Recognition of phosphoribosyl-ATP pyrophosphatase by an antibody Fv

The target is phosphoribosyl-ATP pyrophosphatase from Pseudomonadota: MSNIDPRGEAVLARIADTLETRRPDRGGDPASSYAARLLAKAPDAFLKKIGEEATELVMAAKDGLPERIVSETADLWFHCLVALTHYNLRPEDVLAELARREGLSGLAEKAARPAD

The starting Fv, numbered sequentially along each chain, is: VH: QVQLQQSGAELMKPGASVKISCKSTGYRSKMEPVEWIKQRPGHGLEWIGEIDEILGIQNYNEKFKGKATFTADTSSNTAYMQLSSLTFEDSAVYYCARDYIIFFYRFFDYWGQGTSVTVSS VL: DIVMTQSPSSLSASLGGRVTITCKASQDIKKELGWYQHRPGKGPRLLIHYSDGLLPGIPSRFSGGGSGRDYSFNISNLEPEDIATYYCLQADWTQTFGGGTKLEIK

Folding the sequences together gives this model.
């Protein structure tokens, strides 16, 4: 379990690819798949799970439990990926936005500011 | 550290109804899906069905439709199964189990101790 | 519906020995299978998830494997406390238990 290699972003993309197969219009079967159940009852089902997993993460963090913090973060991320899938978005879209903000920090951010 | 505590043994007469409880401790306000399983003496495990209160889903094994009814109380983290119109074939140990969902996969990580139901005249 | 065929239905083995139990699924279940131990007088417990993933606190003499439709479960160095009935379970939302394997130690 030790080697989530430098292909960590590939893990998010692979999960998203699997989630695509669980959409109602792609033949996802709520009787046989948790993700298909969430997508069939969208958006309220995955929105509720996002809130619950975020609360579990907060409690794990306040308790200072490293393994629990990692697991609850992963659960939260998974349900966020379900939400992205429902809205026809990809984890790559989020990573691109994070990279844009990273590239604007510091000197690059100062150079990119428009004249208002 | 999760524990599932089931209600005690029941001695019942044919035609009666019984309600078995399954209380989860170690959770706060969150209710996980609960599975119900039957084991008659000398037989293996038989899935009765499940309740997922969060998603509003109840699934029953076809054999148990009309026999078993699931409910849940999220405020007390307690699931219930009612068995109706009891017959001698309903004499069994009944287990509850909690789902543990890892993305696309599901397992039963914690089980109750079992509730013995004996139907006799 | 998925049918799980577990074999053998019973086993007798010596202390310190090794046993193998198999489950065959009627279709590809993509390692969505757990192995459970049901000791007399106790509730069942999960030993192995994802075909080969040992749960924390479970002795390493328990192991599992397989993929697709064919799965196996092994116990090495058998101990008296291993007297139990063992079940495979396909853990999709439509639950199907294997028929169980009763292990006795002579």
């Amino acid at each position: 379990m030790s080697n989530i290699d430098p292909r960590g972003e590939a893990v998010l993309a692979r999960i998203a690819d699997t989630l695509e197969t669980r959409r109602p219009d792609r033949g996802g079967d709520p009787a046989s798949s948790y993700a298909a159940r969430l997508l069939a009852k969208a958006p309220d089902a995955f929105l509720k799970k996002i809130g619950e997993e975020a609360t579990e993460l907060v409690m794990a963090a306040k308790d200072g439990l490293p393994e629990r913090i990692v697991s609850e973060t992963a659960d939260l991320w998974f349900h966020c990926l379900v939400a992205l899938t429902h809205y026809n978005l990809r984890p790559e879209d989020v990573l691109a936005e994070l990279a844009r903000r990273e590239g604007l920090s510091g000197l690059a951010e100062k150079a990119a500011r428009p004249a208002d | 550290q999760v524990q599932l505590q089931q209600s005690g043994a029941e001695l019942m007469k044919p035609g009666a109804s019984v309600k078995i409880s399954c209380k989860s401790t170690g959770y706060r306000s969150k209710m996980e899906p609960v599975e119900w399983i039957k084991q008659r003496p000398g037989h293996g495990l038989e899935w009765i069905g499940e309740i997922d209160e969060i998603l509003g889903i109840q699934n029953y094994n076809e054999k148990f439709k009309g026999k078993a009814t699931f409910t849940a109380d999220t405020s007390s983290n307690t699931a219930y199964m009612q068995l109706s119109s009891l017959t001698f074939e309903d004499s069994a140990v009944y287990y509850c189990a909690r789902d543990y969902i890892i993305f696309f996969y599901r397992f039963f990580d914690y089980w109750g101790q079992g509730t013995s139901v004996t139907v006799s005249s | 519906d998925i049918v799980m065929t577990q074999s053998p239905s019973s086993l007798s083995a010596s202390l310190g020995g090794r046993v193998t139990i198999t489950c065959k699924a009627s279709q590809d279940i993509k390692k969505e299978l757990g192995w459970y131990q049901h000791r007399p007088g106790k509730g069942p417990r999960l030993l192995i998830h994802y075909s080969d993933g040992l749960l924390p606190g479970i002795p390493s003499r328990f192991s599992g494997g397989g993929s697709g439709r064919d799965y196996s479960f092994n116990i090495s160095n058998l101990e008296p406390e291993d007297i139990a009935t063992y079940y495979c379970l396909q853990a999709d939302w439509t639950q199907t238990f294997g028929g169980g394997t009763k292990l006795e130690i002579k």

All structures and outcomes come from computed predictions of the interface, not from measurements.

The first trial changes heavy-chain glutamate 32 to tyrosine, in CDR-H1, and the variant ranks far better. Neither residue holds a steady contact with the target, but the neighbors rearrange. Heavy-chain Lys30 leaves the like-charged target Lys49 and moves its salt bridge from target Glu53 to Glu52, which also gains a salt bridge from heavy-chain Arg28 and packing from heavy-chain Met31. The benefit seems indirect: removing a negative charge may let the loop settle against this acidic patch. This variant becomes the working design.

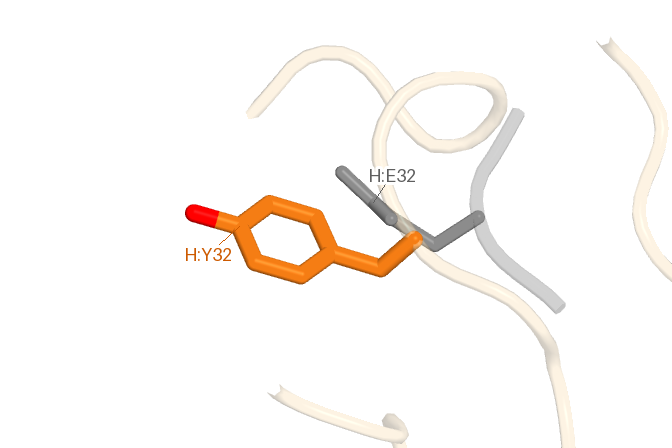
Heavy-chain glutamate 32 to tyrosine, with the old side chain gray and the new one orange; target residues, blue in close-ups, are too distant to appear here. Dashes in these pictures mark polar contacts in a single prediction; the text goes by what most predictions agree on, which may be fewer bonds.

Changing heavy-chain phenylalanine 104 to leucine, in CDR-H3, makes the modelled interaction much weaker. The ring lies against target Ile15, Thr18, Leu19, Ala35 and Phe78, a largely nonpolar helical surface. Leucine loses Ile15 and Ala35, suggesting that hydrophobic character is not enough without the ring's reach.

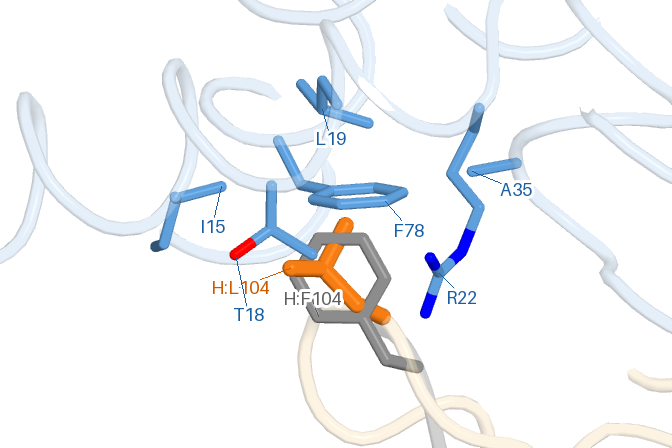
Heavy-chain phenylalanine 104 to leucine, with target Ile15, Thr18, Leu19, Ala35 and Phe78.

The next trial pairs heavy-chain isoleucine 54 to serine with isoleucine 57 to phenylalanine, both in CDR-H2, and ranks worse. Serine trades packing against target Lys48, Lys49 and Glu52 for a backbone hydrogen bond to Lys48, and the CDR-H1 salt bridges to target Glu52 disappear. Phenylalanine keeps target Arg37 and exchanges Lys41 for Pro30, while heavy-chain Asn59 engages target Ala31. Either mutation could be responsible.

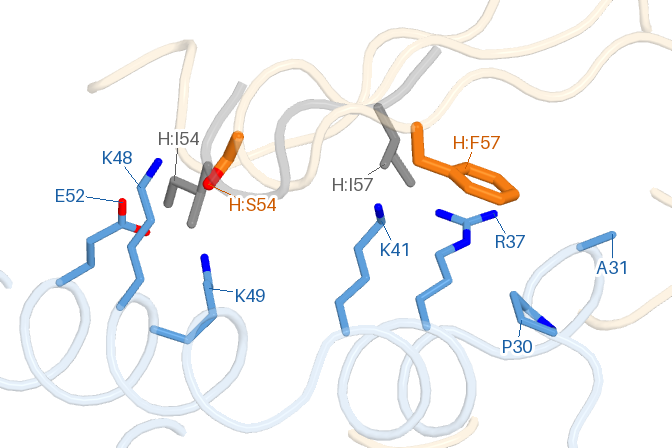
Heavy-chain isoleucine 54 to serine and isoleucine 57 to phenylalanine, with target Pro30, Arg37, Lys48 and Glu52.

Made alone, heavy-chain isoleucine 54 to serine is inferior by the score. Hydrogen bonds to target Lys48 and Glu52 replace the packing, while heavy-chain Arg28 loses its bridge to target Glu52 and light-chain Trp93 leaves target Ser32. Charged side chains have nonpolar stems, which isoleucine probably covers better than serine can.

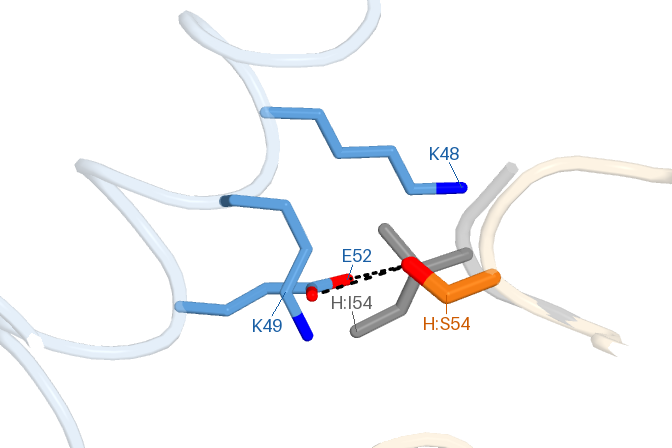
Heavy-chain isoleucine 54 to serine, beside target Lys48, Lys49 and Glu52.

With heavy-chain methionine 31 to asparagine, in CDR-H1, the Fv is expected to be a much weaker binder. Methionine rests along target Glu52 and Glu56, whereas asparagine makes hydrogen bonds to Glu56 and, through the backbone, Lys49. Heavy-chain Phe103 also loses target Ala74. Again, polar contacts appear to be poor compensation for lost packing.

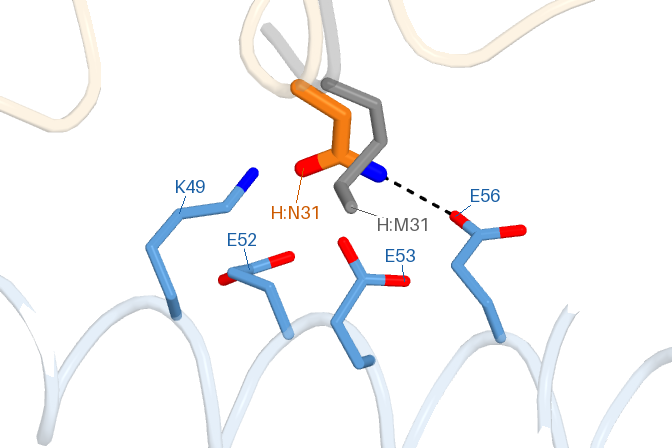
Heavy-chain methionine 31 to asparagine, with target Lys49, Glu52, Glu53 and Glu56.

Heavy-chain arginine 28 to methionine, in the same loop, ranks far worse. Arginine forms salt bridges with target Glu52 and Glu56 and lies against Glu56 and Met59. The variant cannot be placed reliably on the target, so its contacts are unknown, but losing the positive charge is a plausible cause.

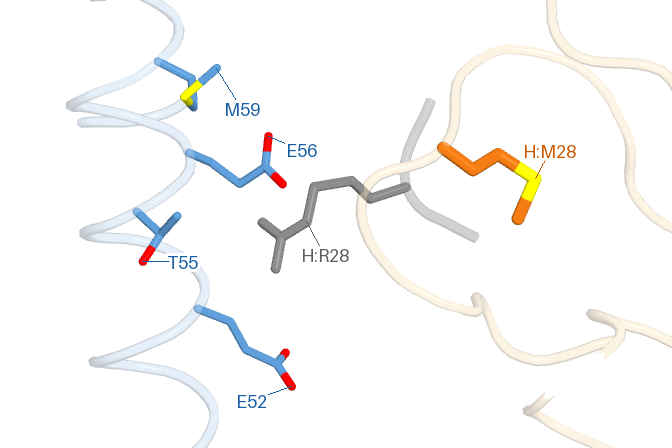
Heavy-chain arginine 28 to methionine, near target Glu52, Thr55, Glu56 and Met59.

The mutation of heavy-chain phenylalanine 104 to tyrosine weakens the modelled interaction. Of the ring's former partners only target Thr18 remains, and heavy-chain Phe103 loses target Ala74. Light-chain Asp92 gains target Ser32, and light-chain Trp93 gains target Ala31 and Arg37, without making up the difference. The added hydroxyl probably suits the nonpolar site poorly.

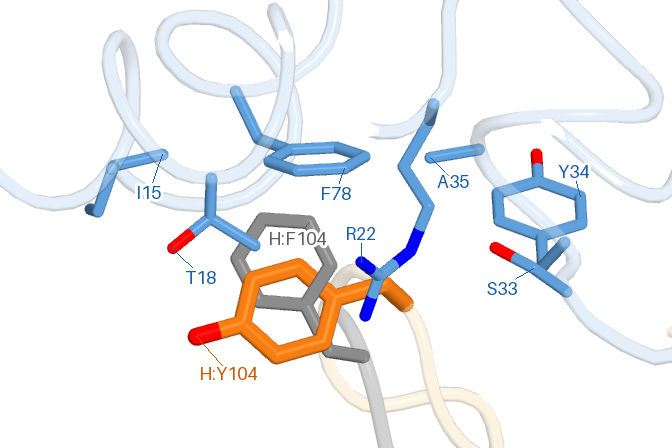
Heavy-chain phenylalanine 104 to tyrosine, with target Ile15, Thr18, Ala35 and Phe78.

Combining heavy-chain arginine 28 to threonine with isoleucine 57 to phenylalanine gives a variant that ranks worse. Threonine keeps none of arginine's steady contacts. Although heavy-chain Ser29 gains a hydrogen bond to target Glu56, heavy-chain Met31 loses its packing, and heavy-chain Lys30 returns to target Glu53 and Lys49. Phenylalanine retains isoleucine's partners and adds target Pro30, so the disruption of CDR-H1 is the likelier cause.

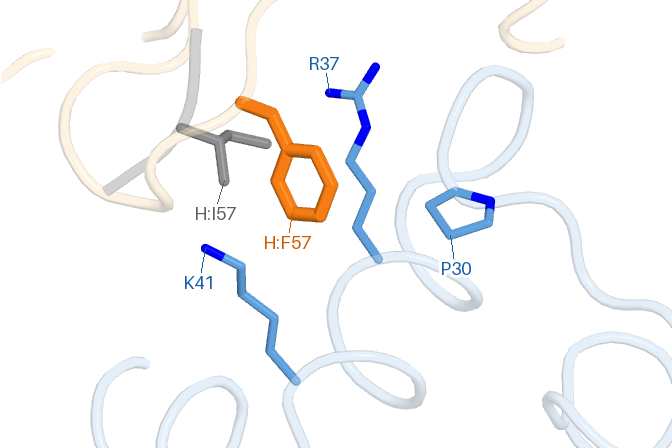
Heavy-chain isoleucine 57 to phenylalanine, with target Pro30, Arg37 and Lys41.

Heavy-chain arginine 28 to tyrosine, together with arginine 106 to asparagine in CDR-H3, is far inferior by the score. The pair removes both the charge that engages target Glu52 and Glu56 and a potentially repulsive charge near target Arg37. No dependable arrangement of the complex emerges, and the two effects cannot be separated.

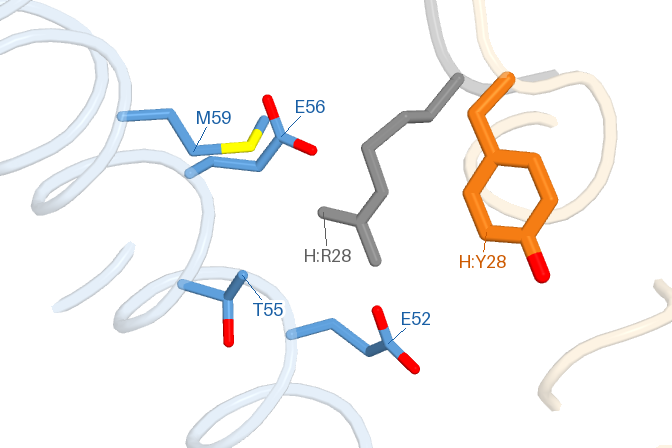
Heavy-chain arginine 28 to tyrosine, near target Glu52, Thr55, Glu56 and Met59.

A trial of heavy-chain phenylalanine 104 to lysine yields what is expected to be a much weaker binder. Its position on the target is too uncertain to assign contacts. Putting a flexible, charged chain where the ring meets target Ile15, Leu19 and Phe78 is presumably costly.

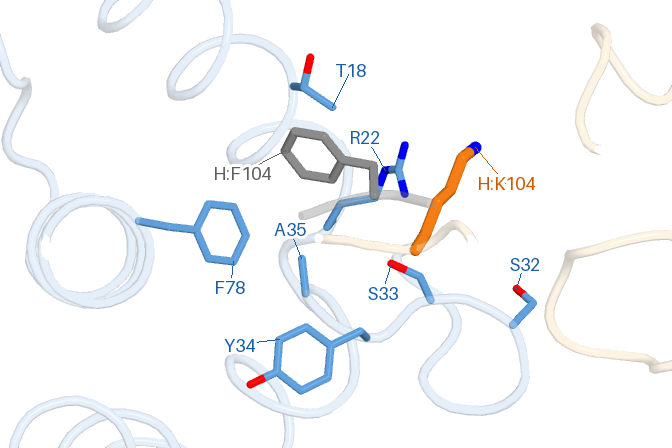
Heavy-chain phenylalanine 104 to lysine, overlaid on the working design's pose, with target Thr18, Arg22, Ala35 and Phe78.

Heavy-chain leucine 55 to phenylalanine, in CDR-H2, and phenylalanine 103 to asparagine, in CDR-H3, together rank far worse. The original leucine fits against target Tyr34, Leu38 and Ala45, and the original phenylalanine against target Ile15, Ala74 and Phe78. The variant has no reliable predicted placement; crowding at the first site and lost nonpolar contact at the second are both possible.

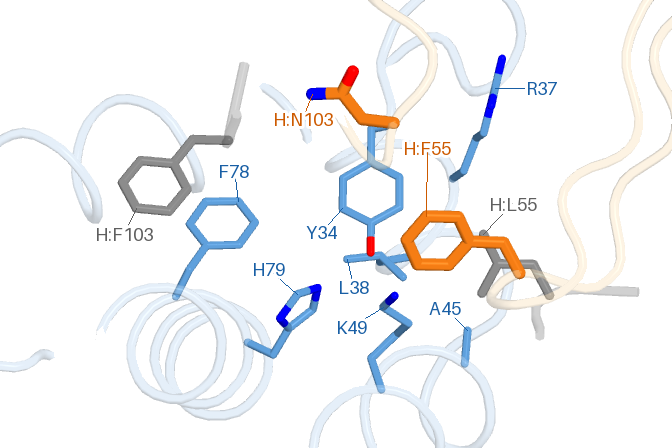
Heavy-chain leucine 55 to phenylalanine and phenylalanine 103 to asparagine, overlaid on the working design's pose, with target Tyr34, Leu38, Ala45 and Phe78.

On changing heavy-chain methionine 31 to histidine, the modelled interaction gets much weaker. Histidine still meets target Glu52 and Glu56, but heavy-chain Arg28 loses target Met59 and heavy-chain Lys30 loses its bridge to target Glu52. A rigid ring may accommodate these neighbors less well than flexible methionine, though the contacts only partly explain so large a drop.

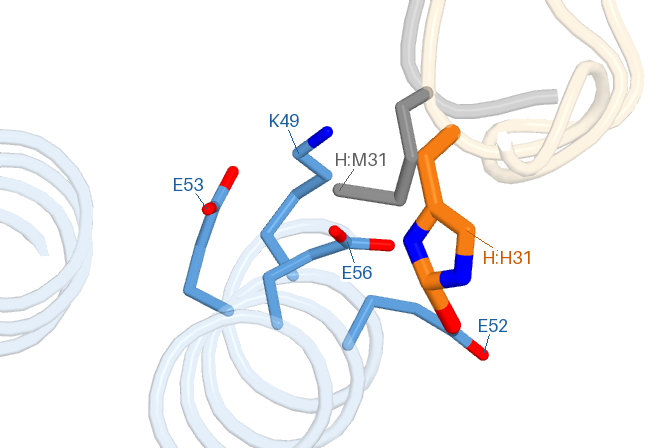
Heavy-chain methionine 31 to histidine, with target Lys49, Glu52, Glu53 and Glu56.

The pairing of heavy-chain leucine 55 to asparagine with arginine 106 to glutamate is far inferior by the score. Glutamate replaces a like-charge encounter with a salt bridge to target Arg37 and hydrogen bonds to the backbone of target Tyr34. Asparagine, however, keeps only target Ala45, and heavy-chain Ile57 loses target Arg37. The lost packing seems to outweigh the improved charge pairing.

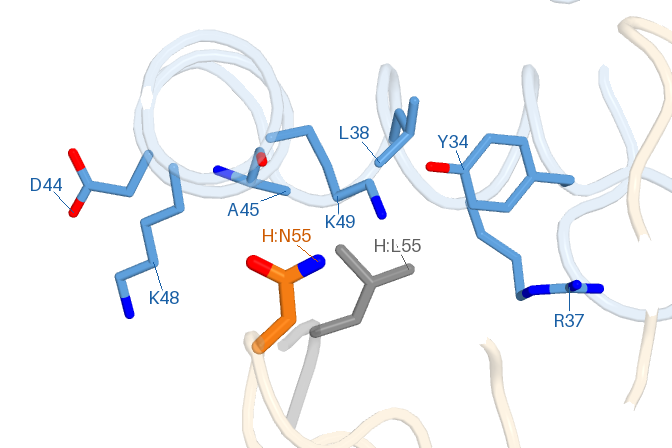
Heavy-chain leucine 55 to asparagine, with target Tyr34, Arg37, Leu38 and Ala45.

With heavy-chain glycine 56 to aspartate and isoleucine 57 to phenylalanine, both in CDR-H2, the Fv is expected to be a stronger binder. Glycine has no steady contact, while aspartate grazes target Lys41, whose charge it may complement. Phenylalanine exchanges that lysine for target Pro30 and keeps Arg37, and heavy-chain Asn59 gains packing and a hydrogen bond to the backbone at target Ala31. Neither mutation is tested alone, so the gain belongs to the pair, and both enter the working design.

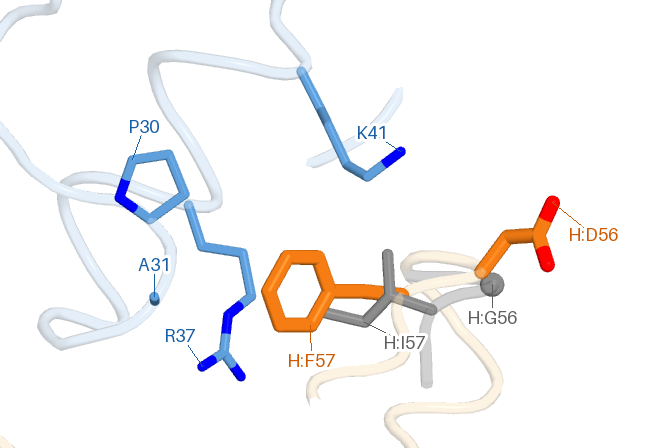
Heavy-chain glycine 56 to aspartate and isoleucine 57 to phenylalanine, with target Pro30, Ala31, Arg37 and Lys41.

Heavy-chain tyrosine 105 to glutamate, in CDR-H3, with light-chain threonine 94 to isoleucine, in CDR-L3, ranks about the same. Neither original residue steadily engages the target, nor does the glutamate, and isoleucine only brushes target Ala31. Both positions appear peripheral, and the working design is unchanged.

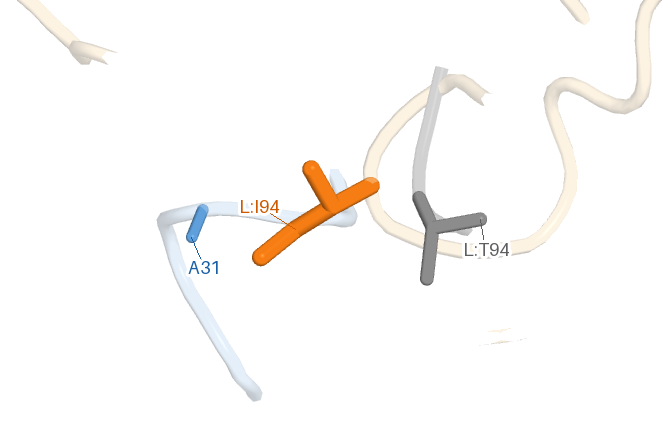
Light-chain threonine 94 to isoleucine, beside target Ala31.

Combining heavy-chain leucine 55 to asparagine with light-chain aspartate 92 to glutamate, in CDR-L3, makes the modelled interaction weaker. Leucine's packing, now against target Tyr34, Arg37, Leu38, Ala45 and Lys49, fades to glancing contacts, while either light-chain residue only skims target Ser32. Heavy-chain Asp52 gains a salt bridge to target Arg37, and heavy-chain Asp56 a backbone hydrogen bond to target Lys41, but these apparently cannot replace the leucine.

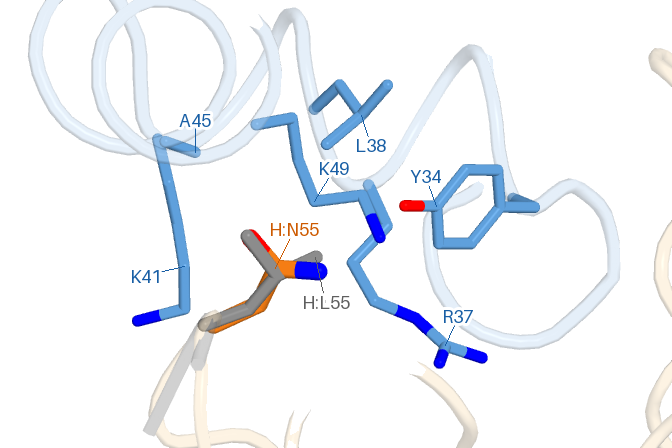
Heavy-chain leucine 55 to asparagine, with target Tyr34, Arg37, Leu38, Lys41, Ala45 and Lys49.

The best design overall carries heavy-chain glutamate 32 to tyrosine, glycine 56 to aspartate and isoleucine 57 to phenylalanine. It ranks far better than the start, and its interface is predicted with moderate confidence.

Its sequence is: VH: QVQLQQSGAELMKPGASVKISCKSTGYRSKMYPVEWIKQRPGHGLEWIGEIDEILDFQNYNEKFKGKATFTADTSSNTAYMQLSSLTFEDSAVYYCARDYIIFFYRFFDYWGQGTSVTVSS VL: DIVMTQSPSSLSASLGGRVTITCKASQDIKKELGWYQHRPGKGPRLLIHYSDGLLPGIPSRFSGGGSGRDYSFNISNLEPEDIATYYCLQADWTQTFGGGTKLEIK

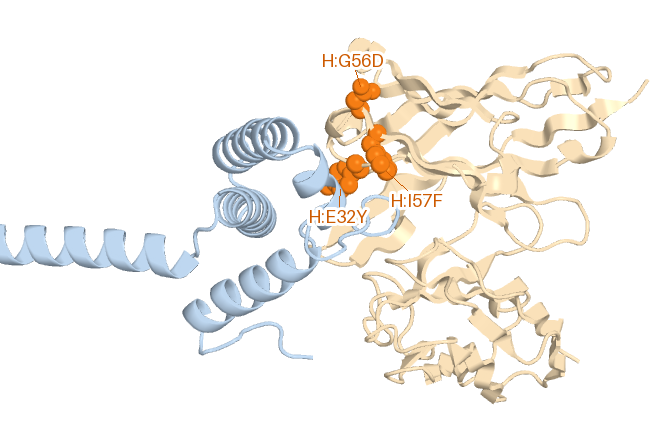
The whole final complex, with the target pale blue, the Fv pale orange and side chains that differ from the start as orange spheres.

Against this target, the predictions favor an interface carried mainly by the heavy-chain loops. In CDR-H3, Phe103 and Phe104 cover the nonpolar surface around target Ile15 and Phe78, and position 104 prefers phenylalanine to smaller, hydroxylated or charged replacements. In CDR-H1, they favor positive Arg28 and Lys30 and flexible Met31 facing the acidic patch at target Glu52 and Glu56, with tyrosine rather than glutamate at heavy-chain position 32. In CDR-H2, they favor aliphatic Ile54 and Leu55, alongside the Asp56 and Phe57 pair near target Lys41, Pro30 and Arg37. The evidence for heavy-chain Leu55 and Phe103 comes only from combined mutations, and that for heavy-chain Lys30 only from its contacts. The changes to avoid are removing the positive charge at heavy-chain position 28 and trading fitted nonpolar side chains for polar ones, even when new hydrogen bonds or salt bridges appear.